Student: The target is an acyl carrier protein from Actinomycetes: MNGQRKGNPVSAEITLNTSELRELVADTLDVESSALTDDALFIEELGVDSVVALELAVTLEQRYGIRIPEEELVELRTFPDIRDLLSRKLGG

The starting binder is a nanobody, numbered sequentially rather than by an antibody scheme: QLQLVESGGGLVQAGGSLRLSCTASGSTGAMGWFRQGPGKEREFVAVIFFRRGRTYYVDSVKGRFTISRDNAKNTLYLQMNSLKSEDTAVYYCAALPPSPTIPFYWGKGTRVTVSS

Modelled complex:
């Protein structure tokens, strides 16, 4: 399969692995991976505050070579929100 | 209200070292250093997140600068080695308290001048 779909400059170099991403996010939030369900709300259920949110943003930016502006960060309420954001940033 | 007091700036020859200190008057969740050179915008230098002890640096200082803290003294440090003339700036301590209400708290700055 020739997958030459050019729309995002990083799409060919990084493949998003959902299991690895879930582990990274759970570790950053200091919760068990089993507690980080797709329905779990970061603030209301997992207790994420502004410092933890900033640490998560910086962790993701450095791991995946992306930028997450504040207006996008405030939209990340669950794990699928993170997965979907990274898929868009990485061309996936 | 959180207060941040920087110290340790001064005049140093290129290749030399300085250690900056910043003492916080209260609890913080993360602290860091920014700098502003002549005619430039304030730029990020380094940050430490206290919960996990993770540190991050701007690329231009990696390997030369080390951020650390002393929890007992509520004091943040920046060890600056192998200083270059482009490191000349006012260095500002910054803090992010563990609160949903954000701004960064800023110190008044300490001047570092690196002579050639």
């Amino acid at each position: 399969m020739n997958g030459q779909r050019k729309g995002n400059p990083v799409s060919a170099e990084i493949t998003l692995n959902t299991s690895e991403l879930r582990e990274l996010v759970a570790d950053t939030l200091d919760v068990e991976s089993s507690a980080l369900t797709d329905d779990a709300l970061f603030i209301e259920e997992l207790g994420v505050d502004s410092v933890v949110a900033l640490e998560l943003a910086v962790t993701l930016e450095q791991r995946y070579g992306i930028r997450i502006p504040e207006e996008e960060l405030v939209e990340l309420r669950t794990f699928p929100d993170i997965r979907d954001l990274l898929s868009r940033k990485l061309g996936g | 209200q959180l207060q941040l007091v920087e110290s340790g700036g001064g005049l140093v020859q290129a290749g030399g070292s300085l250690r900056l200190s910043c003492t916080a008057s209260g609890s913080t969740g993360a602290m860091g250093w920014f700098r502003q050179g002549p005619g430039k915008e304030r730029e990020f230098v380094a940050v430490i997140f206290f919960r996990r002890g993770r540190t991050y640096y701007v690329d231009s200082v990696k390997g030369r600068f080390t951020i650390s803290r002393d929890n007992a003294k509520n004091t943040l440090y920046l060890q600056m080695n192998s200083l270059k003339s482009e490191d000349t700036a006012v260095y500002y301590c910054a803090a992010l308290p563990p609160s949903p209400t954000i701004p960064f708290y800023w110190g008044k700055g300490t001047r570092v001048t690196v002579s050639s």

How does it sit?

Tutor: All structures and binding outcomes here are computed predictions, not measurements. The binder's F49 lies against target L54 and E55, and its L96 against target V51 and L54. Its R51 and R52 both form salt bridges to target E55, with R52 also reaching target D27. Binder Y56 meets target V58, T59 and Q62, while binder S99 and I102 contact target S50.

Student: What does S99→T do?

Tutor: It is predicted to bind about as well, so the start remains the incumbent, our best design so far. Either residue hydrogen-bonds to target S50 through its backbone, which may explain why an added methyl matters little.

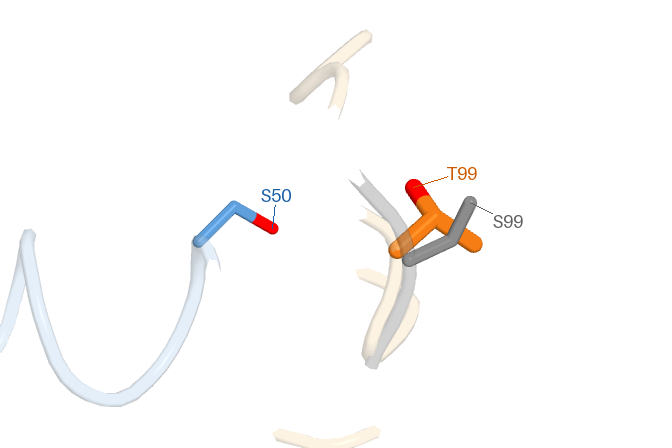
S99→T beside target S50, with the old side chain gray, the new one orange and the target blue. Throughout, dashed lines are the polar contacts of just the one model drawn; only those that persist from model to model count as bonds in the text.

Student: And R51→F?

Tutor: That variant is predicted to bind far worse. Arginine pairs with target E55, touches target V52 and hydrogen-bonds to the backbone of target T28. Phenylalanine can supply neither polar interaction, a likely cause, though the variant cannot be placed reliably.

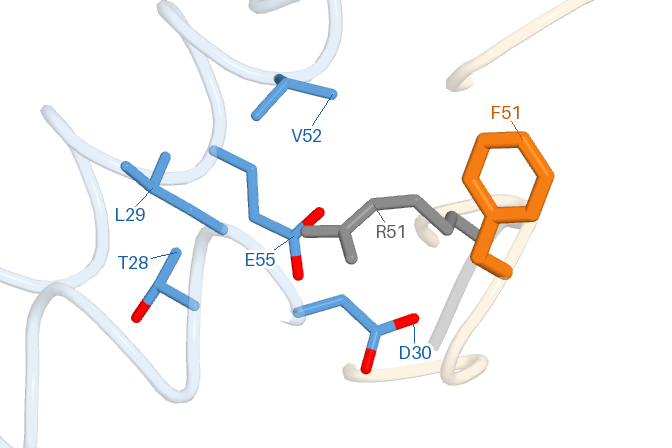
R51→F laid onto the incumbent's pose, near target T28, V52 and E55.

Student: What about R52→H?

Tutor: Predicted binding is worse. The pose is uncertain, but histidine, shorter and mostly uncharged, probably cannot replace arginine's salt bridges to target D27 and E55.

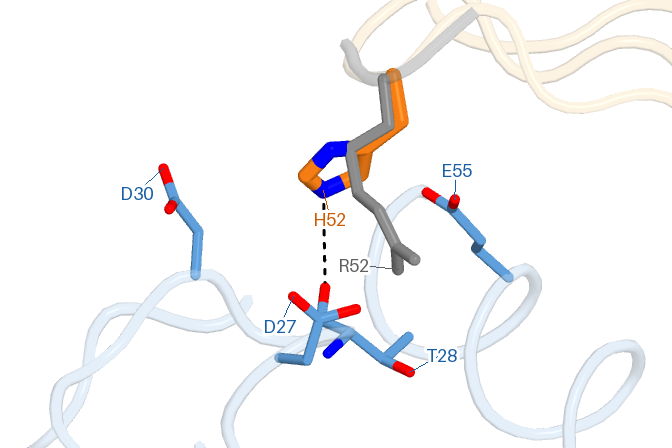
R52→H with target D27, T28, D30 and E55.

Student: How does P97→I fare?

Tutor: It is predicted to bind better and becomes the incumbent. Both residues only graze target S50 and V51, but the binder's neighboring P98 now rests on V51. Removing proline's backbone constraint may let the loop settle differently.

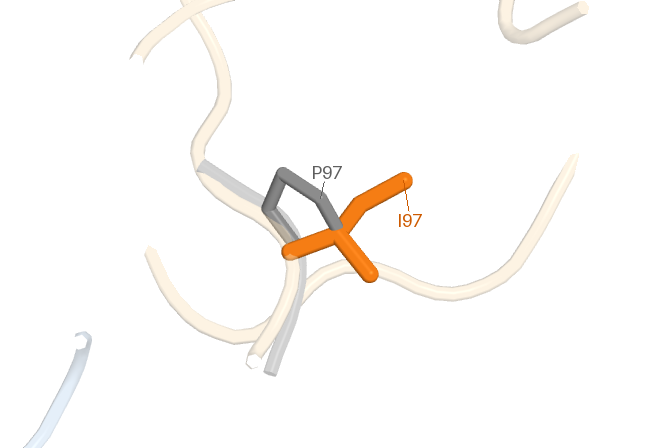
The binder's P97→I substitution, with no target residue near enough to draw.

Student: And A30→N?

Tutor: This one is predicted to bind far worse. Alanine just brushes target V51, and with asparagine no dependable pose emerges. A larger, polar group may fit poorly beside that hydrophobic residue.

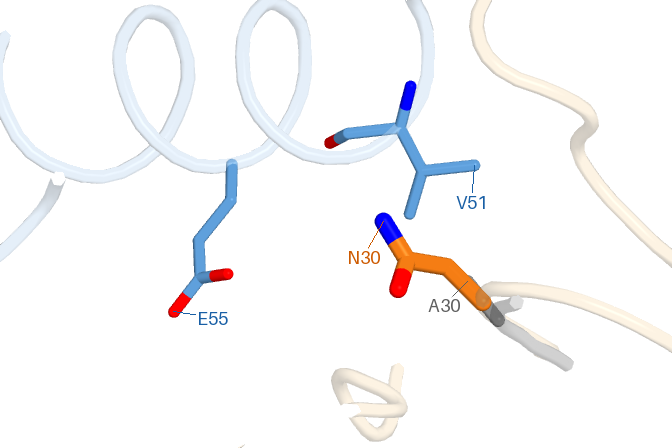
A30→N overlaid on the incumbent's pose, with target V51 and E55.

Student: What happens with R51→G?

Tutor: It is predicted to bind worse. Glycine gives up arginine's contacts with target T28, V52 and E55, and binder R52 slips off T28. Binder R54 gains a hydrogen bond to T28, perhaps making the loss milder than with phenylalanine.

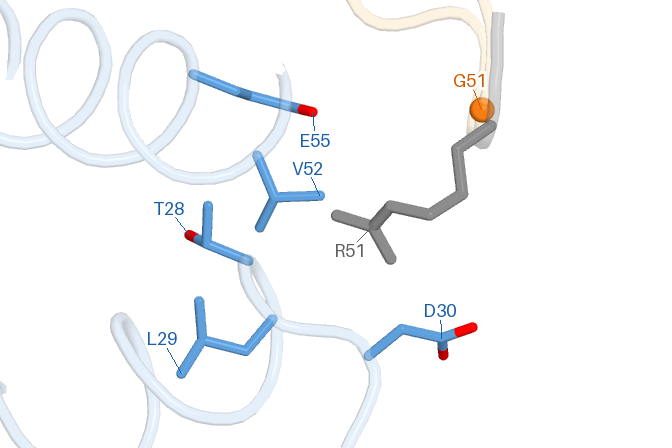
R51→G near target T28, V52 and E55.

Student: Suppose we take R51→L/Y56→D/S99→L?

Tutor: Predicted binding is far worse, and the placement is unreliable. Leucine at 51 cannot pair with target E55, and aspartate replaces the ring covering target V58, T59 and Q62 with a negative charge near an acidic surface. Either could hurt, but no substitution can be blamed individually.

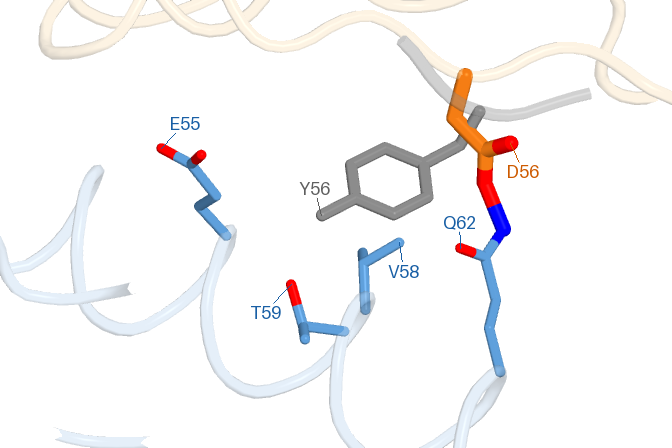
Y56→D with target E55, V58, T59 and Q62.

Student: What of P103→Q?

Tutor: The variant is predicted to bind better, so Q103 joins I97 in the incumbent. Neither proline nor glutamine holds a steady target contact here, but binder S99 gains hydrogen bonds with target S50, including one between backbones. The benefit seems indirect, through loop shape.

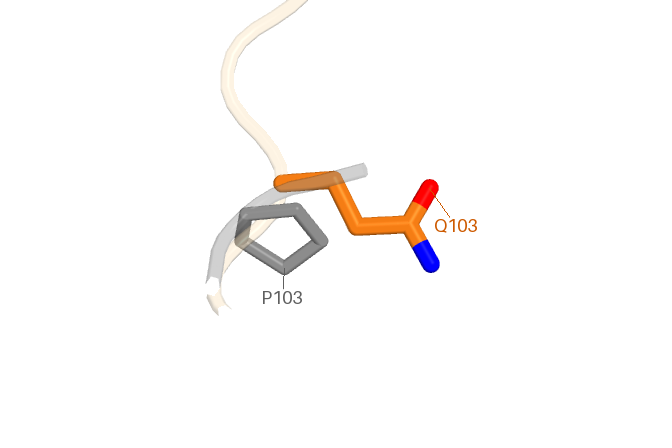
The binder's P103→Q substitution, with no target residue within drawing range.

Student: And F49→I?

Tutor: It is predicted to bind far worse. Phenylalanine spans target L54, E55 and V58; isoleucine misses V58, and binder S99 loses a hydrogen bond to target S50. In this pose, the ring's reach appears important.

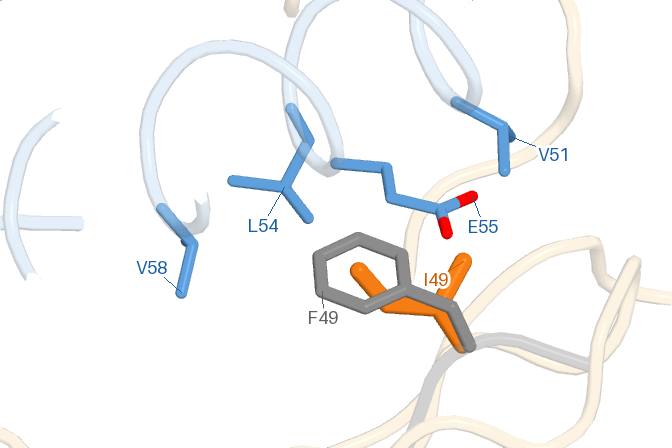
F49→I against target V51, L54, E55 and V58.

Student: How about G29→D/F49→W/R52→L?

Tutor: Far worse binding is predicted, with no trustworthy pose. The variant puts a charge near target V51, enlarges the ring against target L54 and removes R52's salt bridges to target D27 and E55. Their effects cannot be separated.

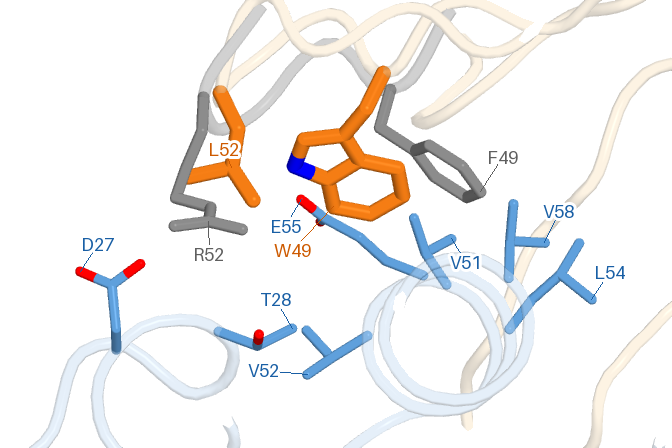
F49→W/R52→L laid onto the incumbent's pose, near target D27, T28, L54, E55 and V58.

Student: And R51→G/R54→S/I102→L?

Tutor: This combination is predicted to bind worse. Binder S54 hydrogen-bonds to target E55, and residue 102 trades target S50 for target E70, but R51's salt bridge and hydrogen bond disappear. R51→G alone also does worse, so that loss may be explanation enough.

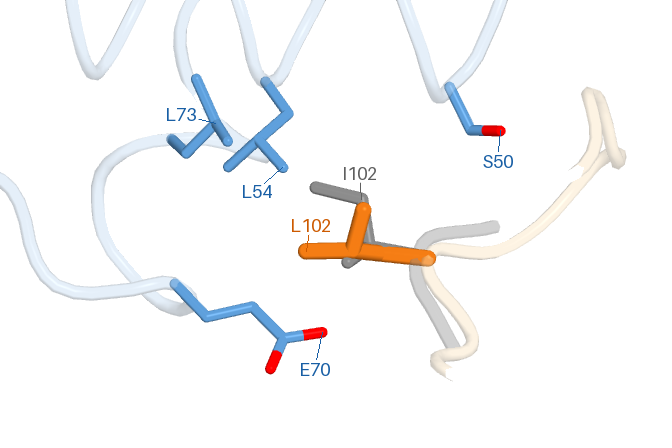
I102→L with target S50, L54, E70 and L73.

Student: What does F49→H give?

Tutor: A variant predicted to bind far worse. Histidine leaves target L54, E55 and V58 for target V51 and V52 as the pose shifts. Binder F44 and V47 gain packing, but R51 loses target T28 and E55, and R52 loses target D27. The smaller, polar ring seems unable to hold the incumbent's arrangement.

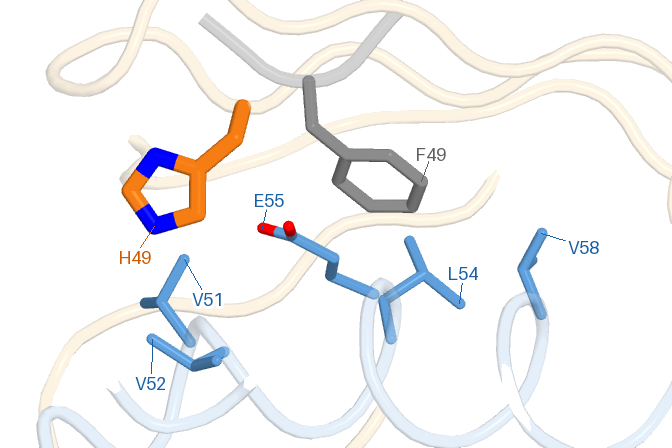
F49→H among target V51, V52, L54, E55 and V58.

Student: And Y56→W?

Tutor: Binding is predicted to be worse. Tryptophan still covers target V58, T59 and Q62 but lacks tyrosine's hydrogen bond to T59, and binder F49 loses V58. Extra bulk apparently cannot make up for those contacts.

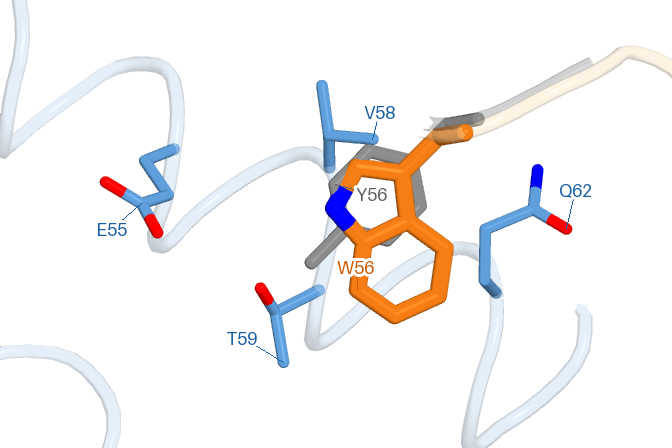
Y56→W beside target E55, V58, T59 and Q62.

Student: How does F49→L compare?

Tutor: It is predicted to bind far worse than the incumbent. Like isoleucine, leucine keeps target L54 and E55 but misses V58, and binder S99 again loses a hydrogen bond. Hydrophobicity alone looks insufficient here.

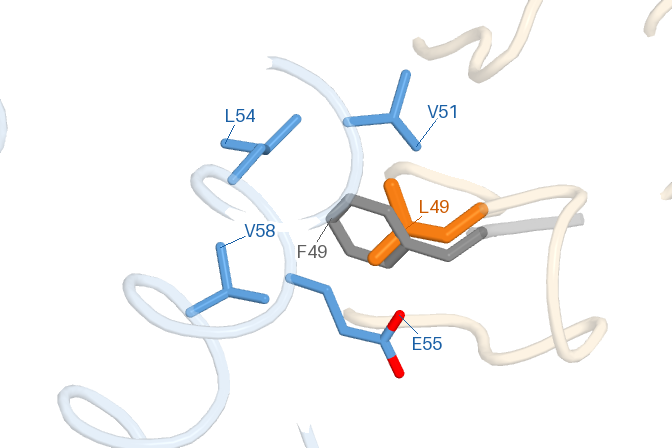
F49→L with target V51, L54, E55 and V58.

Student: And F49→V?

Tutor: Again, predicted binding is far worse. Valine, shorter still, retains only target E55. Binder Y56 picks up contacts with E55, seemingly too little to offset the lost packing and a lost hydrogen bond from binder S99.

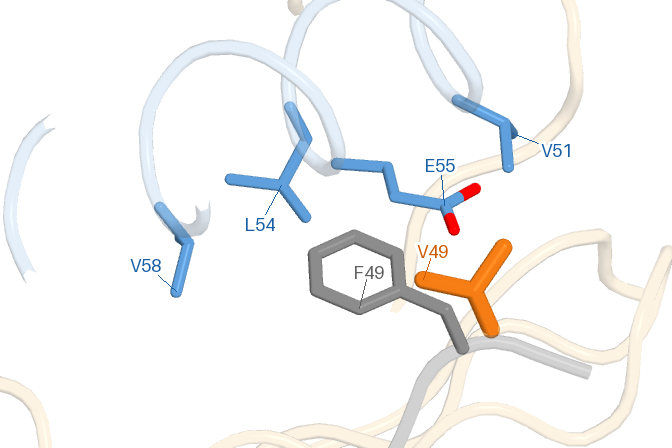
F49→V near target V51, L54, E55 and V58.

Student: What about R54→K?

Tutor: Predicted binding is essentially unchanged, and the incumbent stays. The binder's arginine only skims target D27 and E55; lysine skims E55 and keeps the charge, so probably little is at stake.

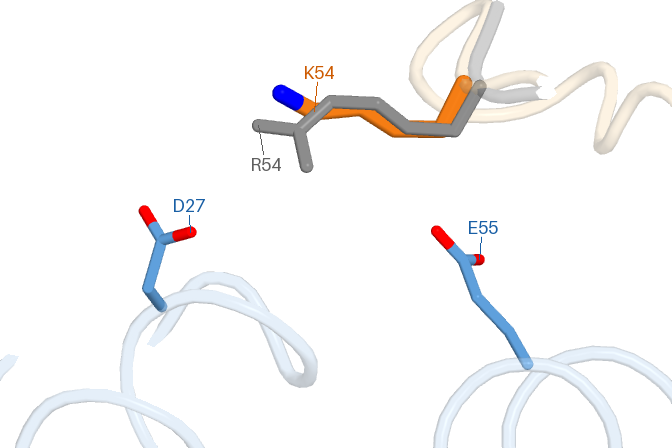
R54→K with target D27 and E55.

Student: And F49→I/L96→A/S99→L?

Tutor: This variant is predicted to bind better and becomes the incumbent. The pose shifts: I49 touches only target E55, A96 adds target S50 to V51 and L54, and L99 keeps the backbone-to-backbone bond with S50. Binder F34 now meets target L54, and binder E43 forms a salt bridge with target R67. In exchange, R51 releases target T28 and E55, and Y56 leaves target Q62.

F49→I alone does far worse, so its effect depends on its companions. Smaller side chains at 49 and 96 may together let the nanobody reseat, but no single substitution can take the credit.

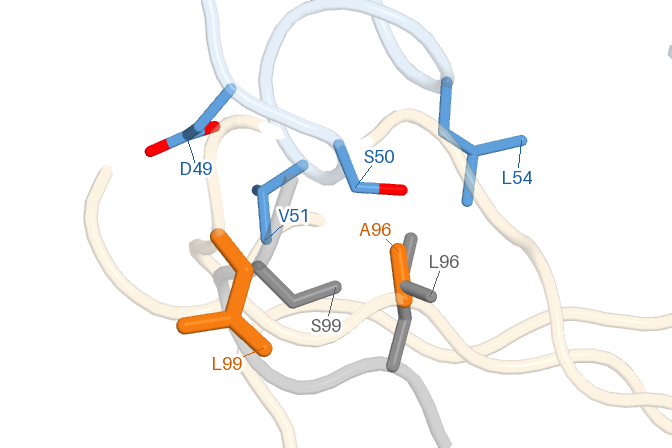
L96→A/S99→L with target D49, S50, V51 and L54.

Student: Which design is best overall?

Tutor: The one carrying F49→I/L96→A/P97→I/S99→L/P103→Q, predicted to bind far better than the start, with a confidently modelled interface. Its sequence is: QLQLVESGGGLVQAGGSLRLSCTASGSTGAMGWFRQGPGKEREFVAVIIFRRGRTYYVDSVKGRFTISRDNAKNTLYLQMNSLKSEDTAVYYCAAAIPLPTIQFYWGKGTRVTVSS

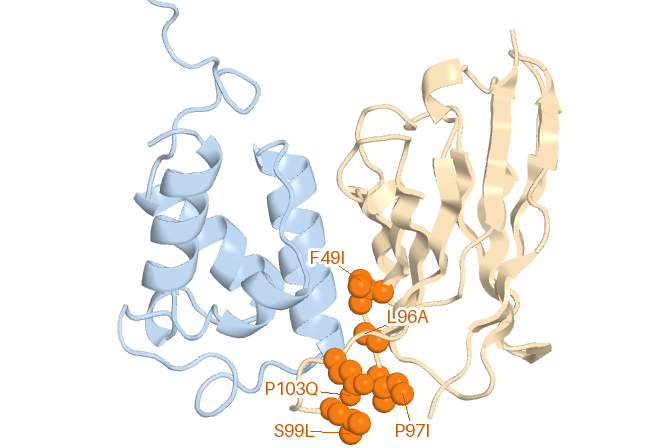
The whole final complex, with the target pale blue, the binder pale orange and side chains differing from the start as orange spheres.

Student: So what does this target want from a binder?

Tutor: The predictions favor hydrophobic cover over target V51, L54 and V58, supplied in the best design by binder F34, F44, V47, A96 and P98. Binder I102 and F104 extend it to target A53, L73 and V74. Around that patch they favor complementary charges: binder R52 with target E55, binder R54 with target D27, and binder E43 with target R67. Tyrosine suits binder position 56, where it both packs and hydrogen-bonds, and the loop that bonds to target S50 does better with I97 and Q103 than with prolines.

They disfavor removing the positive charge at binder 52 or putting asparagine at 30. In the original pose, they also call for keeping the binder's R51 and F49. A smaller residue at 49 is favored only as isoleucine alongside A96 and L99, so judge those positions together.